The target is a cupin domain-containing protein from Eubacteriales, or possibly one domain of it.

Target sequence: MNCEKCAEQRDYGMNPYVVNAEQCTIQNRNYRRAVWTGCYLQMTVMSISACEETGPEFHKDMDQYIRVEQGNAIVKVGRRRKCMDLQESMCRGDAVFVPSGNWHNIINIGKIPLKLSVIYAPPHYRKGTVNQTKTDDLHR

The site combines a strand surface (Ile74, Lys76, Gln87, Glu88) with loops carrying Cys51 and Glu52, Arg81 and Lys82, and Ile109 to Lys111. The binder was an antibody Fv, numbered sequentially along each chain. Its residues are labelled heavy or light, and unlabelled residues are the target's.

Starting design: VH: QVQLQESGPGLVKPSETLSLTCAVSGYSDLSTIVFGWIRQPPGKGLEWIGSIFGSGAAKYNPSLKSRVTISVDTSKNQFSLKLSSVTAADTAVYYCAGLDLFNLAKENWGQGTLVTVSS VL: QSVLTQPPSVSAAPGQKVTISCSGSSSNIGSEDVSWYQQLPGTAPKKLIYDDELRASGIPDRFSGSKSGTSATLGITGLQTGDEADYYCGTWDDSRGWVFGGGTKLEIK

This is the structural model for those sequences.
């Protein structure tokens, strides 16, 4: 079994693509990188430095699936920015579903980079997006 | 109930290292707590020194970063401050504080300890 | 001096209302949540407000917070003599880390 299927930093969207999603996510050193962008869904991978967070974010017209491949996080989700009713710890293998119309925030509470894989439906970022820092990601 | 208590020498000589410890009790899980050191020169305002997660990851005030180290010892329920090469300008009341990331409505502070830098 | 500007002092009579301003920039108040602290004479600071407008545990509803653009405001109604204290705003700045305002002394006449 070859577990090294993520050697290049490309967005392979619109083509069939087999990837080791865990390895691709853990190897990513950018704040966000688009891995595969299609018509109806998009996979990105993220790395959040120790003591950092995404900050509260809101998407009115898409759902998200967010999975932790490495590290420890606190996730907060809710309909109101100032009162996110769902608040839980997450570790490797945990995932959170964020429906449209919800605020969410993910905080890295560990000492190592938090590695996340994220599915957007429909796509959110331009195909091939590479945002090296959180500041780059805020400009999109 | 959460309690934080600063301890350490109240007098430090110039050029030496200021070293303080904060003893912490009442938190059930230190991994979700952010601890901080804040100081206040007599008659002046508050200055953030740095913060540390229970994991040991830390952030520092850039103006002090070259001289400051904050650490946590979860086995002793303590976190500490070391500030090197002190001068009279480092004379202040030093506070420790803690914030549970699951309960932002509660931020707990120690009573503070005065540290005087004098020859 | 602080990048968060507060008036040095404000005064009012018991029972009245006062506001305390905190002016910053897009690198702090404009992009980050604001907290407010009360420091009674001879004591440690106590958090009053977090996340711009939410009251900390045990803080009465006569304390309120708000933010508009790069400015934040602490409001106190029904002033009592026990409210005489120094008040600080605080927030994260993208280059300086956590910053406090210079403080405002509230005097009750």
């Amino acid at each position: 079994m070859n577990c090294e299927k993520c050697a290049e930093q490309r967005d392979y969207g619109m083509n069939p693509y087999v990837v080791n999603a865990e390895q691709c996510t853990i190897q990513n050193r950018n704040y966000r990188r688009a891995v595969w962008t299609g018509c109806y869904l998009q996979m990105t991978v993220m790395s959040i430095s120790a003591c950092e967070e995404t900050g509260p974010e809101f998407h009115k017209d898409m759902d998200q699936y967010i999975r932790v491949e490495q590290g420890n996080a606190i996730v907060k989700v809710g309909r109101r920015r100032k009162c996110m009713d769902l608040q839980e710890s997450m570790c490797r293998g945990d995932a959170v579903f964020v429906p449209s119309g919800n605020w969410h925030n993910i905080i890295n509470i560990g000492k190592i980079p938090l590695k996340l894989s994220v599915i957007y439906a429909p796509p959110h970022y331009r195909k091939g997006t590479v945002n090296q820092t959180k500041t780059d990601d805020l400009h999109r | 109930q959460v309690q934080l208590q600063e301890s350490g020498p109240g007098l430090v000589k110039p050029s030496e290292t200021l070293s303080l410890t904060c003893a912490v009790s009442g938190y059930s899980d230190l991994s979700t707590i952010v601890f901080g050191w804040i100081r206040q020169p007599p008659g002046k305002g508050l200055e953030w020194i740095g913060s540390i997660f229970g994991s040991g990851a830390a952030k520092y005030n850039p103006s002090l970063k070259s001289r400051v180290t904050i650490s946590v010892d979860t086995s002793k329920n303590q976190f500490s401050l070391k500030l090197s090469s002190v001068t009279a300008a480092d004379t202040a009341v030093y506070y420790c504080a803690g914030l549970d990331l699951f309960n932002l409505a509660k931020e707990n502070w120690g009573q503070g300890t005065l540290v005087t830098v004098s020859s | 001096q602080s990048v968060l500007t507060q008036p040095p002092s404000v005064s009012a009579a018991p029972g009245q209302k006062v506001t305390i301003s905190c002016s910053g920039s897009s690198s702090n108040i404009g992009s980050e949540d604001v907290s407010w602290y009360q420091q009674l004479p001879g004591t440690a600071p106590k958090k009053l407000i977090y996340d711009d407008e939410l009251r900390a545990s045990g803080i009465p509803d006569r304390f309120s917070g708000s933010k508009s653009g790069t400015s934040a405001t602490l409001g106190i109604t029904g002033l009592q003599t026990g409210d005489e204290a120094d008040y600080y705003c605080g927030t994260w700045d993208d280059s300086r880390g956590w910053v406090f305002g210079g403080g405002t002394k509230l005097e009750i006449k």

The structures and binding effects below may be plausible, but all were computed and none measured. Each trial was built on the baseline, the best design up to that point.

## Trial 1: heavy 101 and 104

Tyrosine went in place of heavy Leu101, which packed against Ile74 and hydrogen-bonded through its backbone to Lys76, and methionine in place of heavy Leu104, which grazed Lys76. The predicted interface was worse than the baseline's.

The tyrosine kept both contacts and reached Ile107, while the methionine remained peripheral. Light Asp51 gained a salt bridge to Lys82, but light Asp33 lost its own, and heavy Ser55 left Gly110. The larger ring may have nudged the fit.

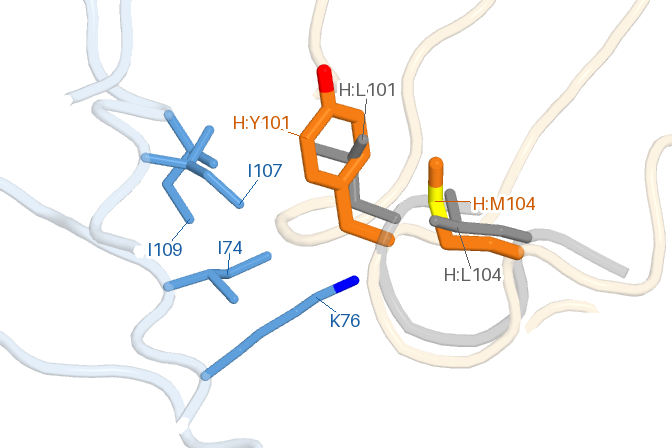
Tyrosine at heavy 101 and methionine at heavy 104 near Ile74, Lys76 and Ile107, with old side chains gray, new ones orange and target residues blue. Dashes in these pictures mark polar contacts in a single prediction; the text goes by what most predictions agree on, which may be fewer bonds.

## Trial 2: heavy 59 and light 52

Asparagine replaced heavy Lys59, which paired with Glu52, packed against Cys51 and hydrogen-bonded to its backbone. Glutamine replaced light Asp52, a salt-bridge partner of Lys82. Predicted binding suffered badly.

No reliable bound arrangement emerged. Neutral amides cannot form salt bridges, so losing two charge pairs at once was a likely cause.

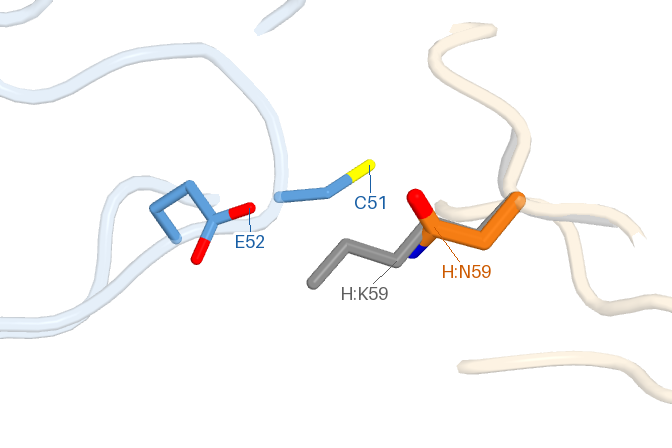
Asparagine in place of heavy Lys59 near Cys51 and Glu52, laid onto the earlier design's pose.

## Trial 3: heavy 55 and 102

Asparagine went in place of heavy Ser55, which hydrogen-bonded to the Ile109 backbone and touched Gly110. Tyrosine replaced heavy Phe102, which lay against Ile74, Gln87 and Glu88. The modelled interface became much weaker.

The binder could not be placed with confidence. Both mutations added polar bulk at existing contacts, and either might have crowded the surface.

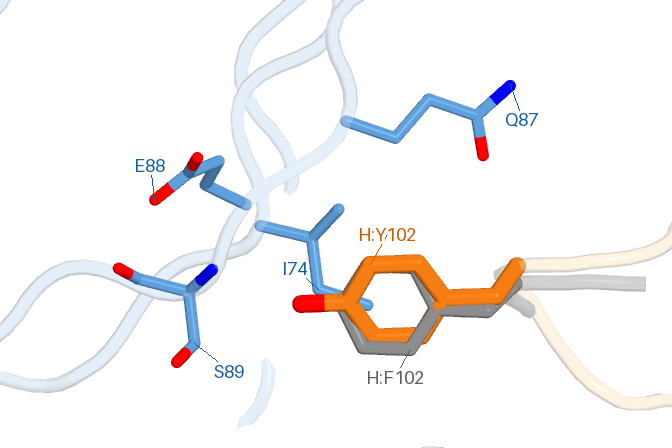
Tyrosine in place of heavy Phe102, with Ile74, Gln87 and Glu88.

## Trial 4: heavy 33 and light 32

Valine replaced heavy Ile33, and lysine replaced light Glu32. Neither old residue consistently touched the target. The interface was predicted to be better than the baseline's, and both mutations were carried forward.

The new residues made no lasting contact either, so the contacts did not explain the gain. An indirect effect on loop shape was possible.

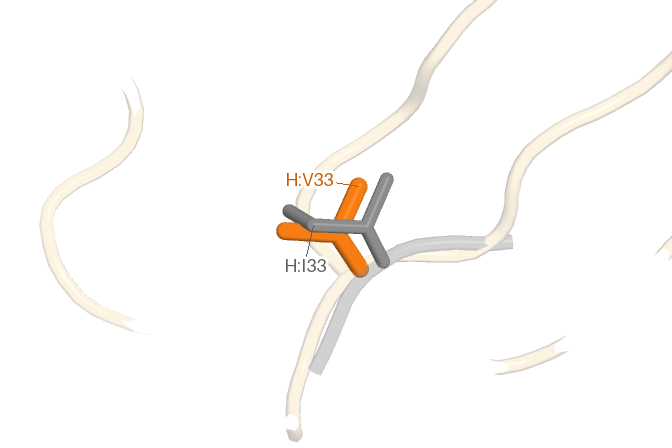
Valine in place of heavy Ile33, with no target residue close enough to draw.

## Trial 5: heavy 101 and 102

Isoleucine went in place of heavy Leu101 and tyrosine in place of heavy Phe102, changing both heavy CDR3 residues that rested on Ile74. Computed binding fell sharply.

There was no dependable model of the complex. Isoleucine branches closer to the backbone than leucine, and tyrosine adds a hydroxyl, so even these conservative changes may have spoiled a close fit.

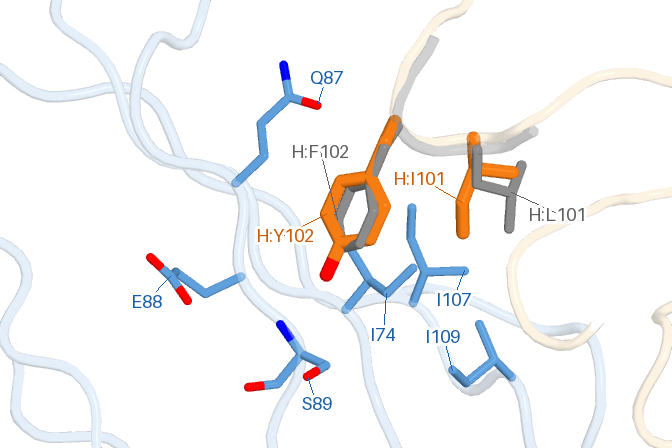
Isoleucine at heavy 101 and tyrosine at heavy 102, with Ile74, Gln87, Glu88 and Ile107.

## Trial 6: heavy 56 and 102

Lysine replaced heavy Gly56, which just brushed Lys111, and methionine replaced heavy Phe102 on the Ile74, Gln87 and Glu88 patch. The predicted interface grew far weaker.

The binder's position was left uncertain. Methionine lacks the ring's flat packing face, while the lysine may have restricted the loop or repelled Lys111.

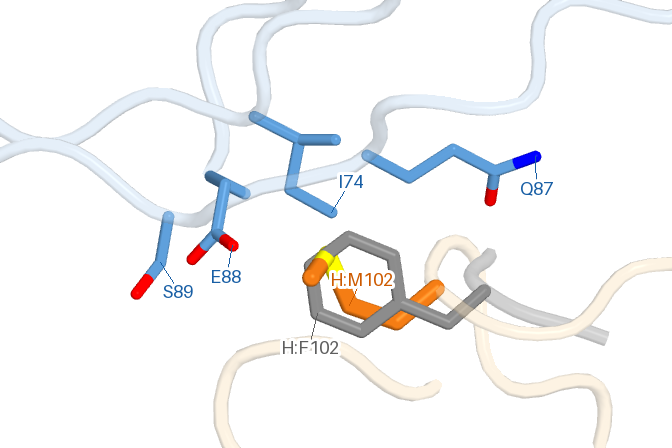
Methionine in place of heavy Phe102, with Ile74, Gln87 and Glu88.

## Trial 7: heavy 29 and light 51

Asparagine went in place of heavy Asp29, which had no regular target contact, and tyrosine in place of light Asp51, whose backbone hydrogen-bonded to Lys82. The modelled interface bettered the baseline's, and both mutations stayed.

The tyrosine kept that bond and added packing against Lys82, and light Glu53 gained packing and a salt bridge there. An aromatic ring can lie along lysine's hydrocarbon stem while acids meet its charged tip. That was a plausible reason, although heavy Asn29, still out of contact, could have contributed.

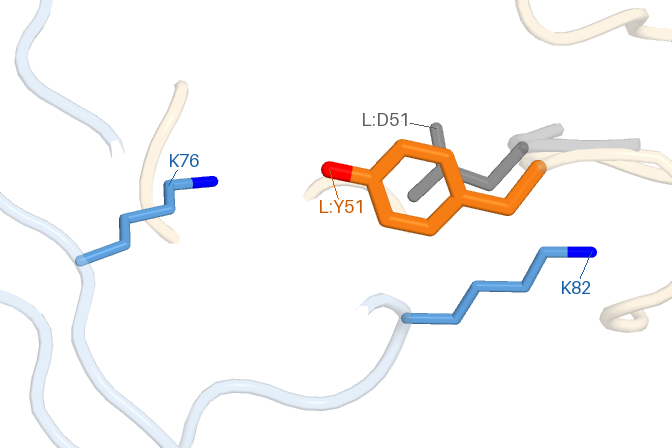
Tyrosine in place of light Asp51, with Lys76 and Lys82.

## Trial 8: heavy 57 and 102

Serine replaced heavy Ala57, which by then packed against Lys111. Leucine replaced heavy Phe102, the contact for Ile74, Gln87 and Glu88. Predicted binding suffered heavily.

The serine still touched Lys111, but the leucine reached only Ile74 and Gln87. It probably covered the strands less well than the ring, though the serine's polarity may also have mattered.

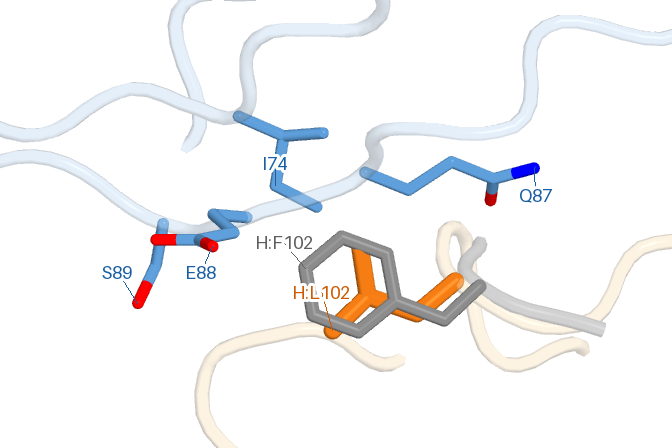
Leucine in place of heavy Phe102, with Ile74, Gln87 and Glu88.

## Trial 9: heavy 101 and light 33

Valine went in place of heavy Leu101, the contact for Ile74 and Lys76, and histidine in place of light Asp33, which formed a salt bridge with Arg81. The computed interface became much weaker.

No trustworthy binding geometry was found. Valine has less reach than leucine, and histidine offers arginine no negative charge, so either could have been responsible.

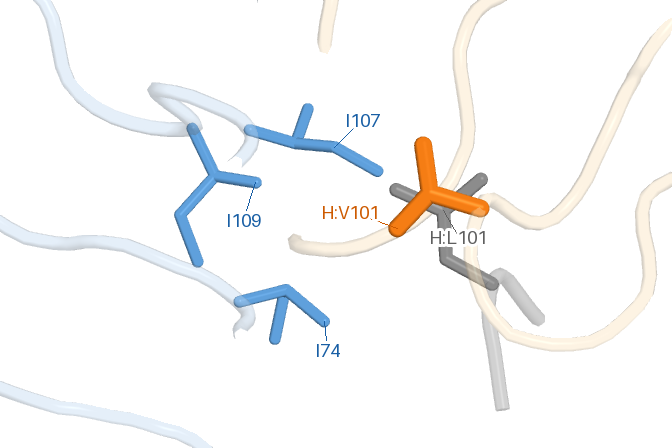
Valine in place of heavy Leu101, with Ile74, Ile107 and Ile109.

## Trial 10: heavy 54 and 104

Alanine replaced heavy Gly54, which had no persistent target contact, and isoleucine replaced heavy Leu104, on the fringe of Lys76. The predicted interface was better than the baseline's, and this pair was adopted.

Neither position gained a contact, and light Glu53 and light Leu54 lost packing against Lys82. The contacts offered no explanation, though both new residues restrict backbone motion and might have steadied their loops.

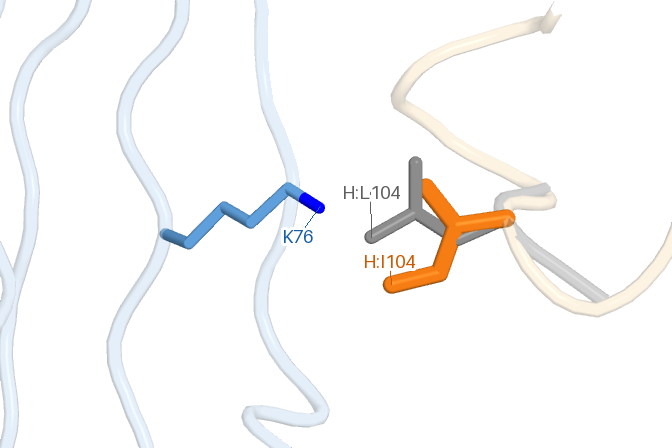
Isoleucine in place of heavy Leu104, beside Lys76.

## Trial 11: heavy 53 and light 54

Tyrosine went in place of heavy Phe53, which packed against Cys51 and Ile109, and asparagine in place of light Leu54, now only skimming Lys82. Modelled binding declined.

The tyrosine kept both contacts, the asparagine hydrogen-bonded to the Lys82 backbone, and light Glu53 regained its packing there. These contacts did not account for the decline, but shielding new polar groups from water may have cost more than it returned.

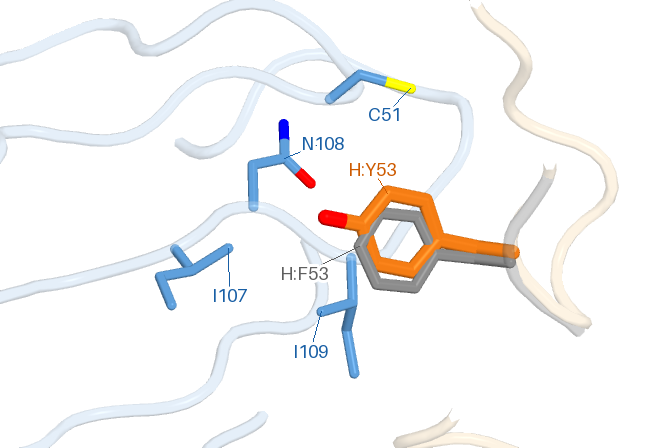
Tyrosine in place of heavy Phe53, with Cys51 and Ile109.

## Trial 12: heavy 57 and light 51

Lysine replaced heavy Ala57, next to Lys111. Aspartate returned in place of light Tyr51, which packed against Lys82 and hydrogen-bonded to it through the backbone. The interface was predicted to become far weaker.

The aspartate kept both kinds of contact, and the lysine added Ala50 and Cys51, but heavy Ser55 lost its bond to Ile109. A long positive side chain beside Lys111 may have displaced the loop, and giving up the tyrosine may have added to the cost.

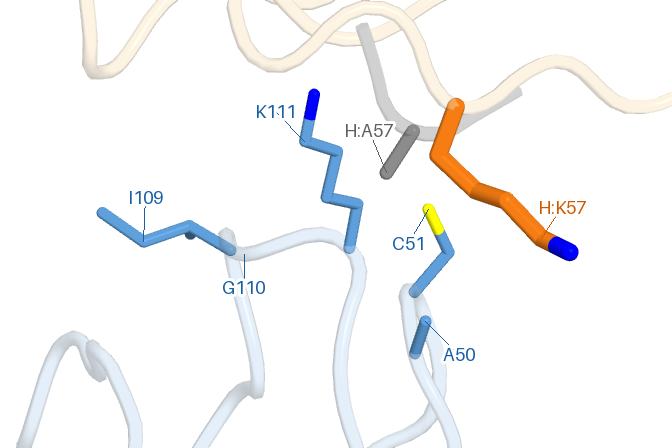
Lysine in place of heavy Ala57, with Ala50, Cys51, Ile109 and Lys111.

## Trial 13: heavy 102 and 104

Leucine went in place of heavy Phe102, which covered Ile74, Gln87 and Glu88, and asparagine in place of heavy Ile104, barely in reach of Lys76. The computed interface was far worse than the baseline's.

This time the leucine touched all three partners, and the asparagine hydrogen-bonded to Lys76. Light-chain packing around Lys82 increased, though light Tyr51 lost its backbone bond. Touching the same residues probably did not reproduce the ring's fit, but the asparagine could have shared the blame.

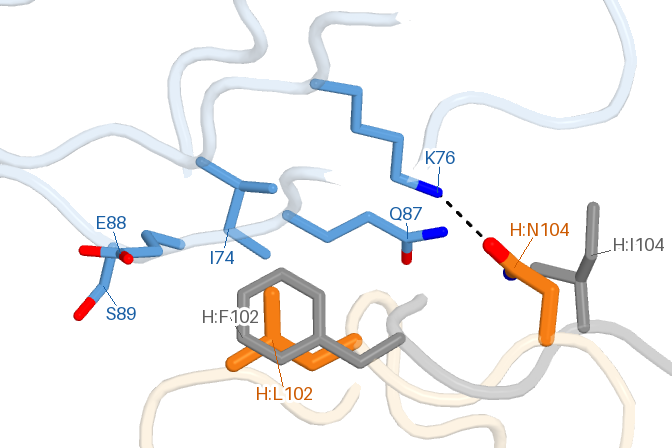
Leucine at heavy 102 and asparagine at heavy 104, with Ile74, Lys76, Gln87 and Glu88.

## Trial 14: heavy 55 and light 33

Aspartate replaced heavy Ser55, which met Gly110 and the Ile109 backbone, and glutamate replaced light Asp33, the partner of Arg81. Predicted binding dropped steeply.

The complex could not be modelled reliably. Aspartate normally cannot donate a hydrogen bond as serine does, and glutamate, despite keeping the charge, may have been too long.

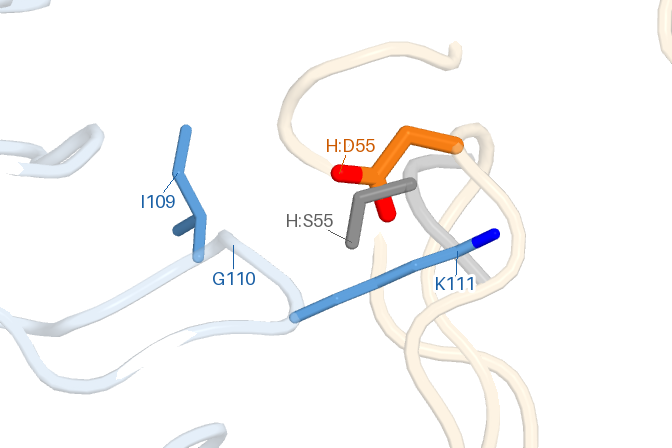
Aspartate in place of heavy Ser55, with Ile109, Gly110 and Lys111.

## Trial 15: heavy 101 and light 52

Glutamine went in place of heavy Leu101, against Ile74 and Lys76, and tyrosine in place of light Asp52, which paired with Lys82. The modelled interface weakened greatly.

The glutamine kept leucine's contacts, and the tyrosine packed against and hydrogen-bonded to Lys82. However, that salt bridge was gone, as were light Tyr51's backbone bond and heavy Ser55's contact with Gly110. The lost charge and a polar amide against Ile74 were both likely costs.

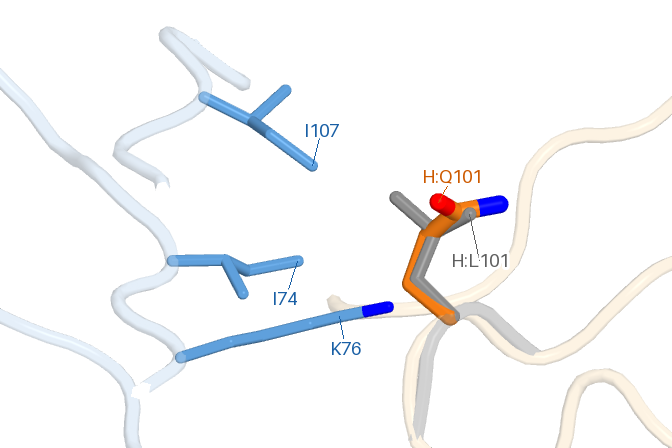
Glutamine in place of heavy Leu101, with Ile74, Lys76 and Ile107.

## Trial 16: heavy 57 and light 33

Leucine replaced both heavy Ala57, which touched Lys111, and light Asp33, which paired with Arg81. The predicted interface fell far below the baseline's.

The binder shifted, leaving heavy Leu57 on Cys51 and light Leu33 on Pro56. Heavy Ser55 traded its Ile109 bond for contacts with Lys111, and light Tyr51 left Lys82. Extra bulk at one position and a lost salt bridge at the other probably drove the move.

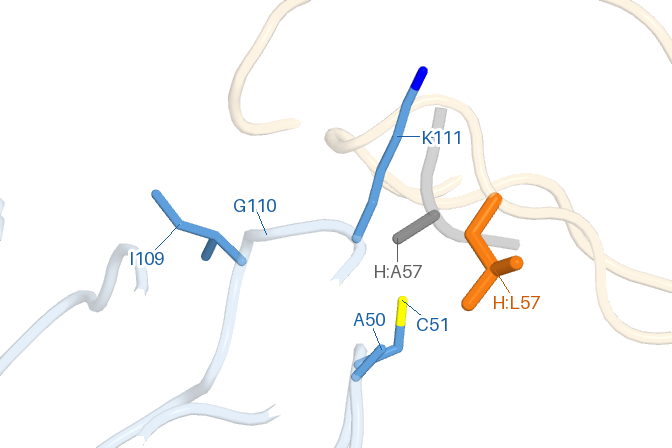
Leucine in place of heavy Ala57, with Cys51, Ile109 and Lys111.

## Trial 17: heavy 101 and light 52

Arginine went in place of heavy Leu101, which sat on Ile74 and bonded to Lys76, and asparagine in place of light Asp52, the acid facing Lys82. Computed binding suffered severely.

No convincing placement emerged. Arginine brought a bulky positive group to a hydrophobic contact near Lys76, while asparagine removed a charge pair, and either could have been enough.

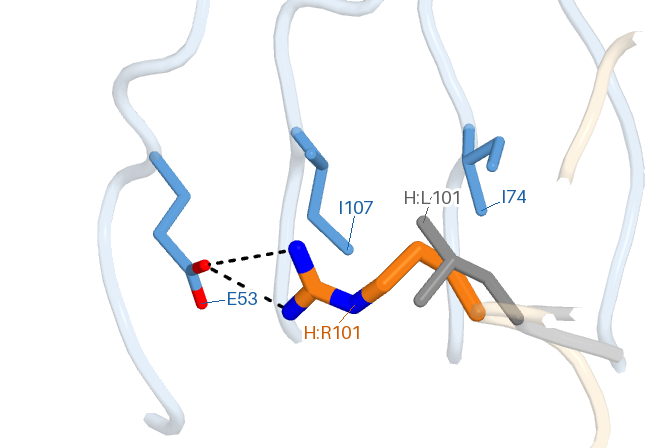
Arginine in place of heavy Leu101, with Ile74 and Ile107.

## The final design and what the target wants

The best design came from trial 10, with a confidently modelled interface and predicted binding far better than the start's. It carried heavy Asn29, Val33, Ala54 and Ile104, and light Lys32 and Tyr51.

Final design: VH: QVQLQESGPGLVKPSETLSLTCAVSGYSNLSTVVFGWIRQPPGKGLEWIGSIFASGAAKYNPSLKSRVTISVDTSKNQFSLKLSSVTAADTAVYYCAGLDLFNIAKENWGQGTLVTVSS VL: QSVLTQPPSVSAAPGQKVTISCSGSSSNIGSKDVSWYQQLPGTAPKKLIYYDELRASGIPDRFSGSKSGTSATLGITGLQTGDEADYYCGTWDDSRGWVFGGGTKLEIK

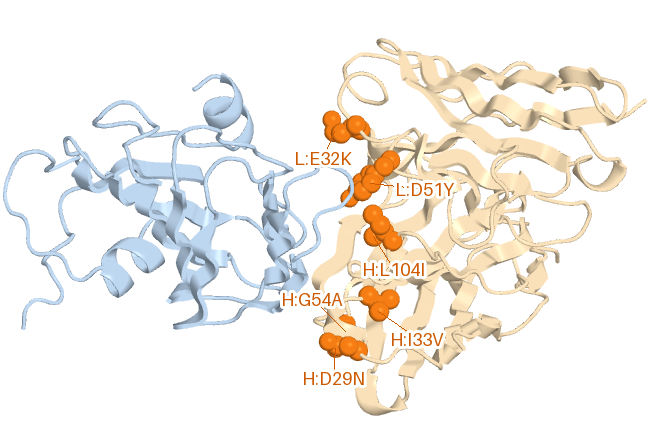
The whole final complex, with the target pale blue, the binder pale orange and side chains that differ from the start as orange spheres.

Because mutations came in pairs, individual preferences remain inferences. On the strands, the predictions favored leucine at heavy 101 and phenylalanine at heavy 102, covering Ile74 alongside heavy Thr32. Every variant that changed either fared worse.

Along the Cys51 and Ile109 loops, they favored phenylalanine at heavy 53, a small hydrogen-bonding serine at heavy 55, a compact alanine at heavy 57, and lysine at heavy 59 to meet Glu52. For the basic loop, they favored aspartate at light 33 for Arg81, and acids at light 52 and 53 with tyrosine at light 51 around Lys82.

The predictions argued against removing those salt bridges, enlarging heavy 55 to 57, or adding polar groups to the hydrophobic contacts. The gains came from changes that left the core side-chain contacts in place, and extra contacts alone were no guarantee of better predicted binding.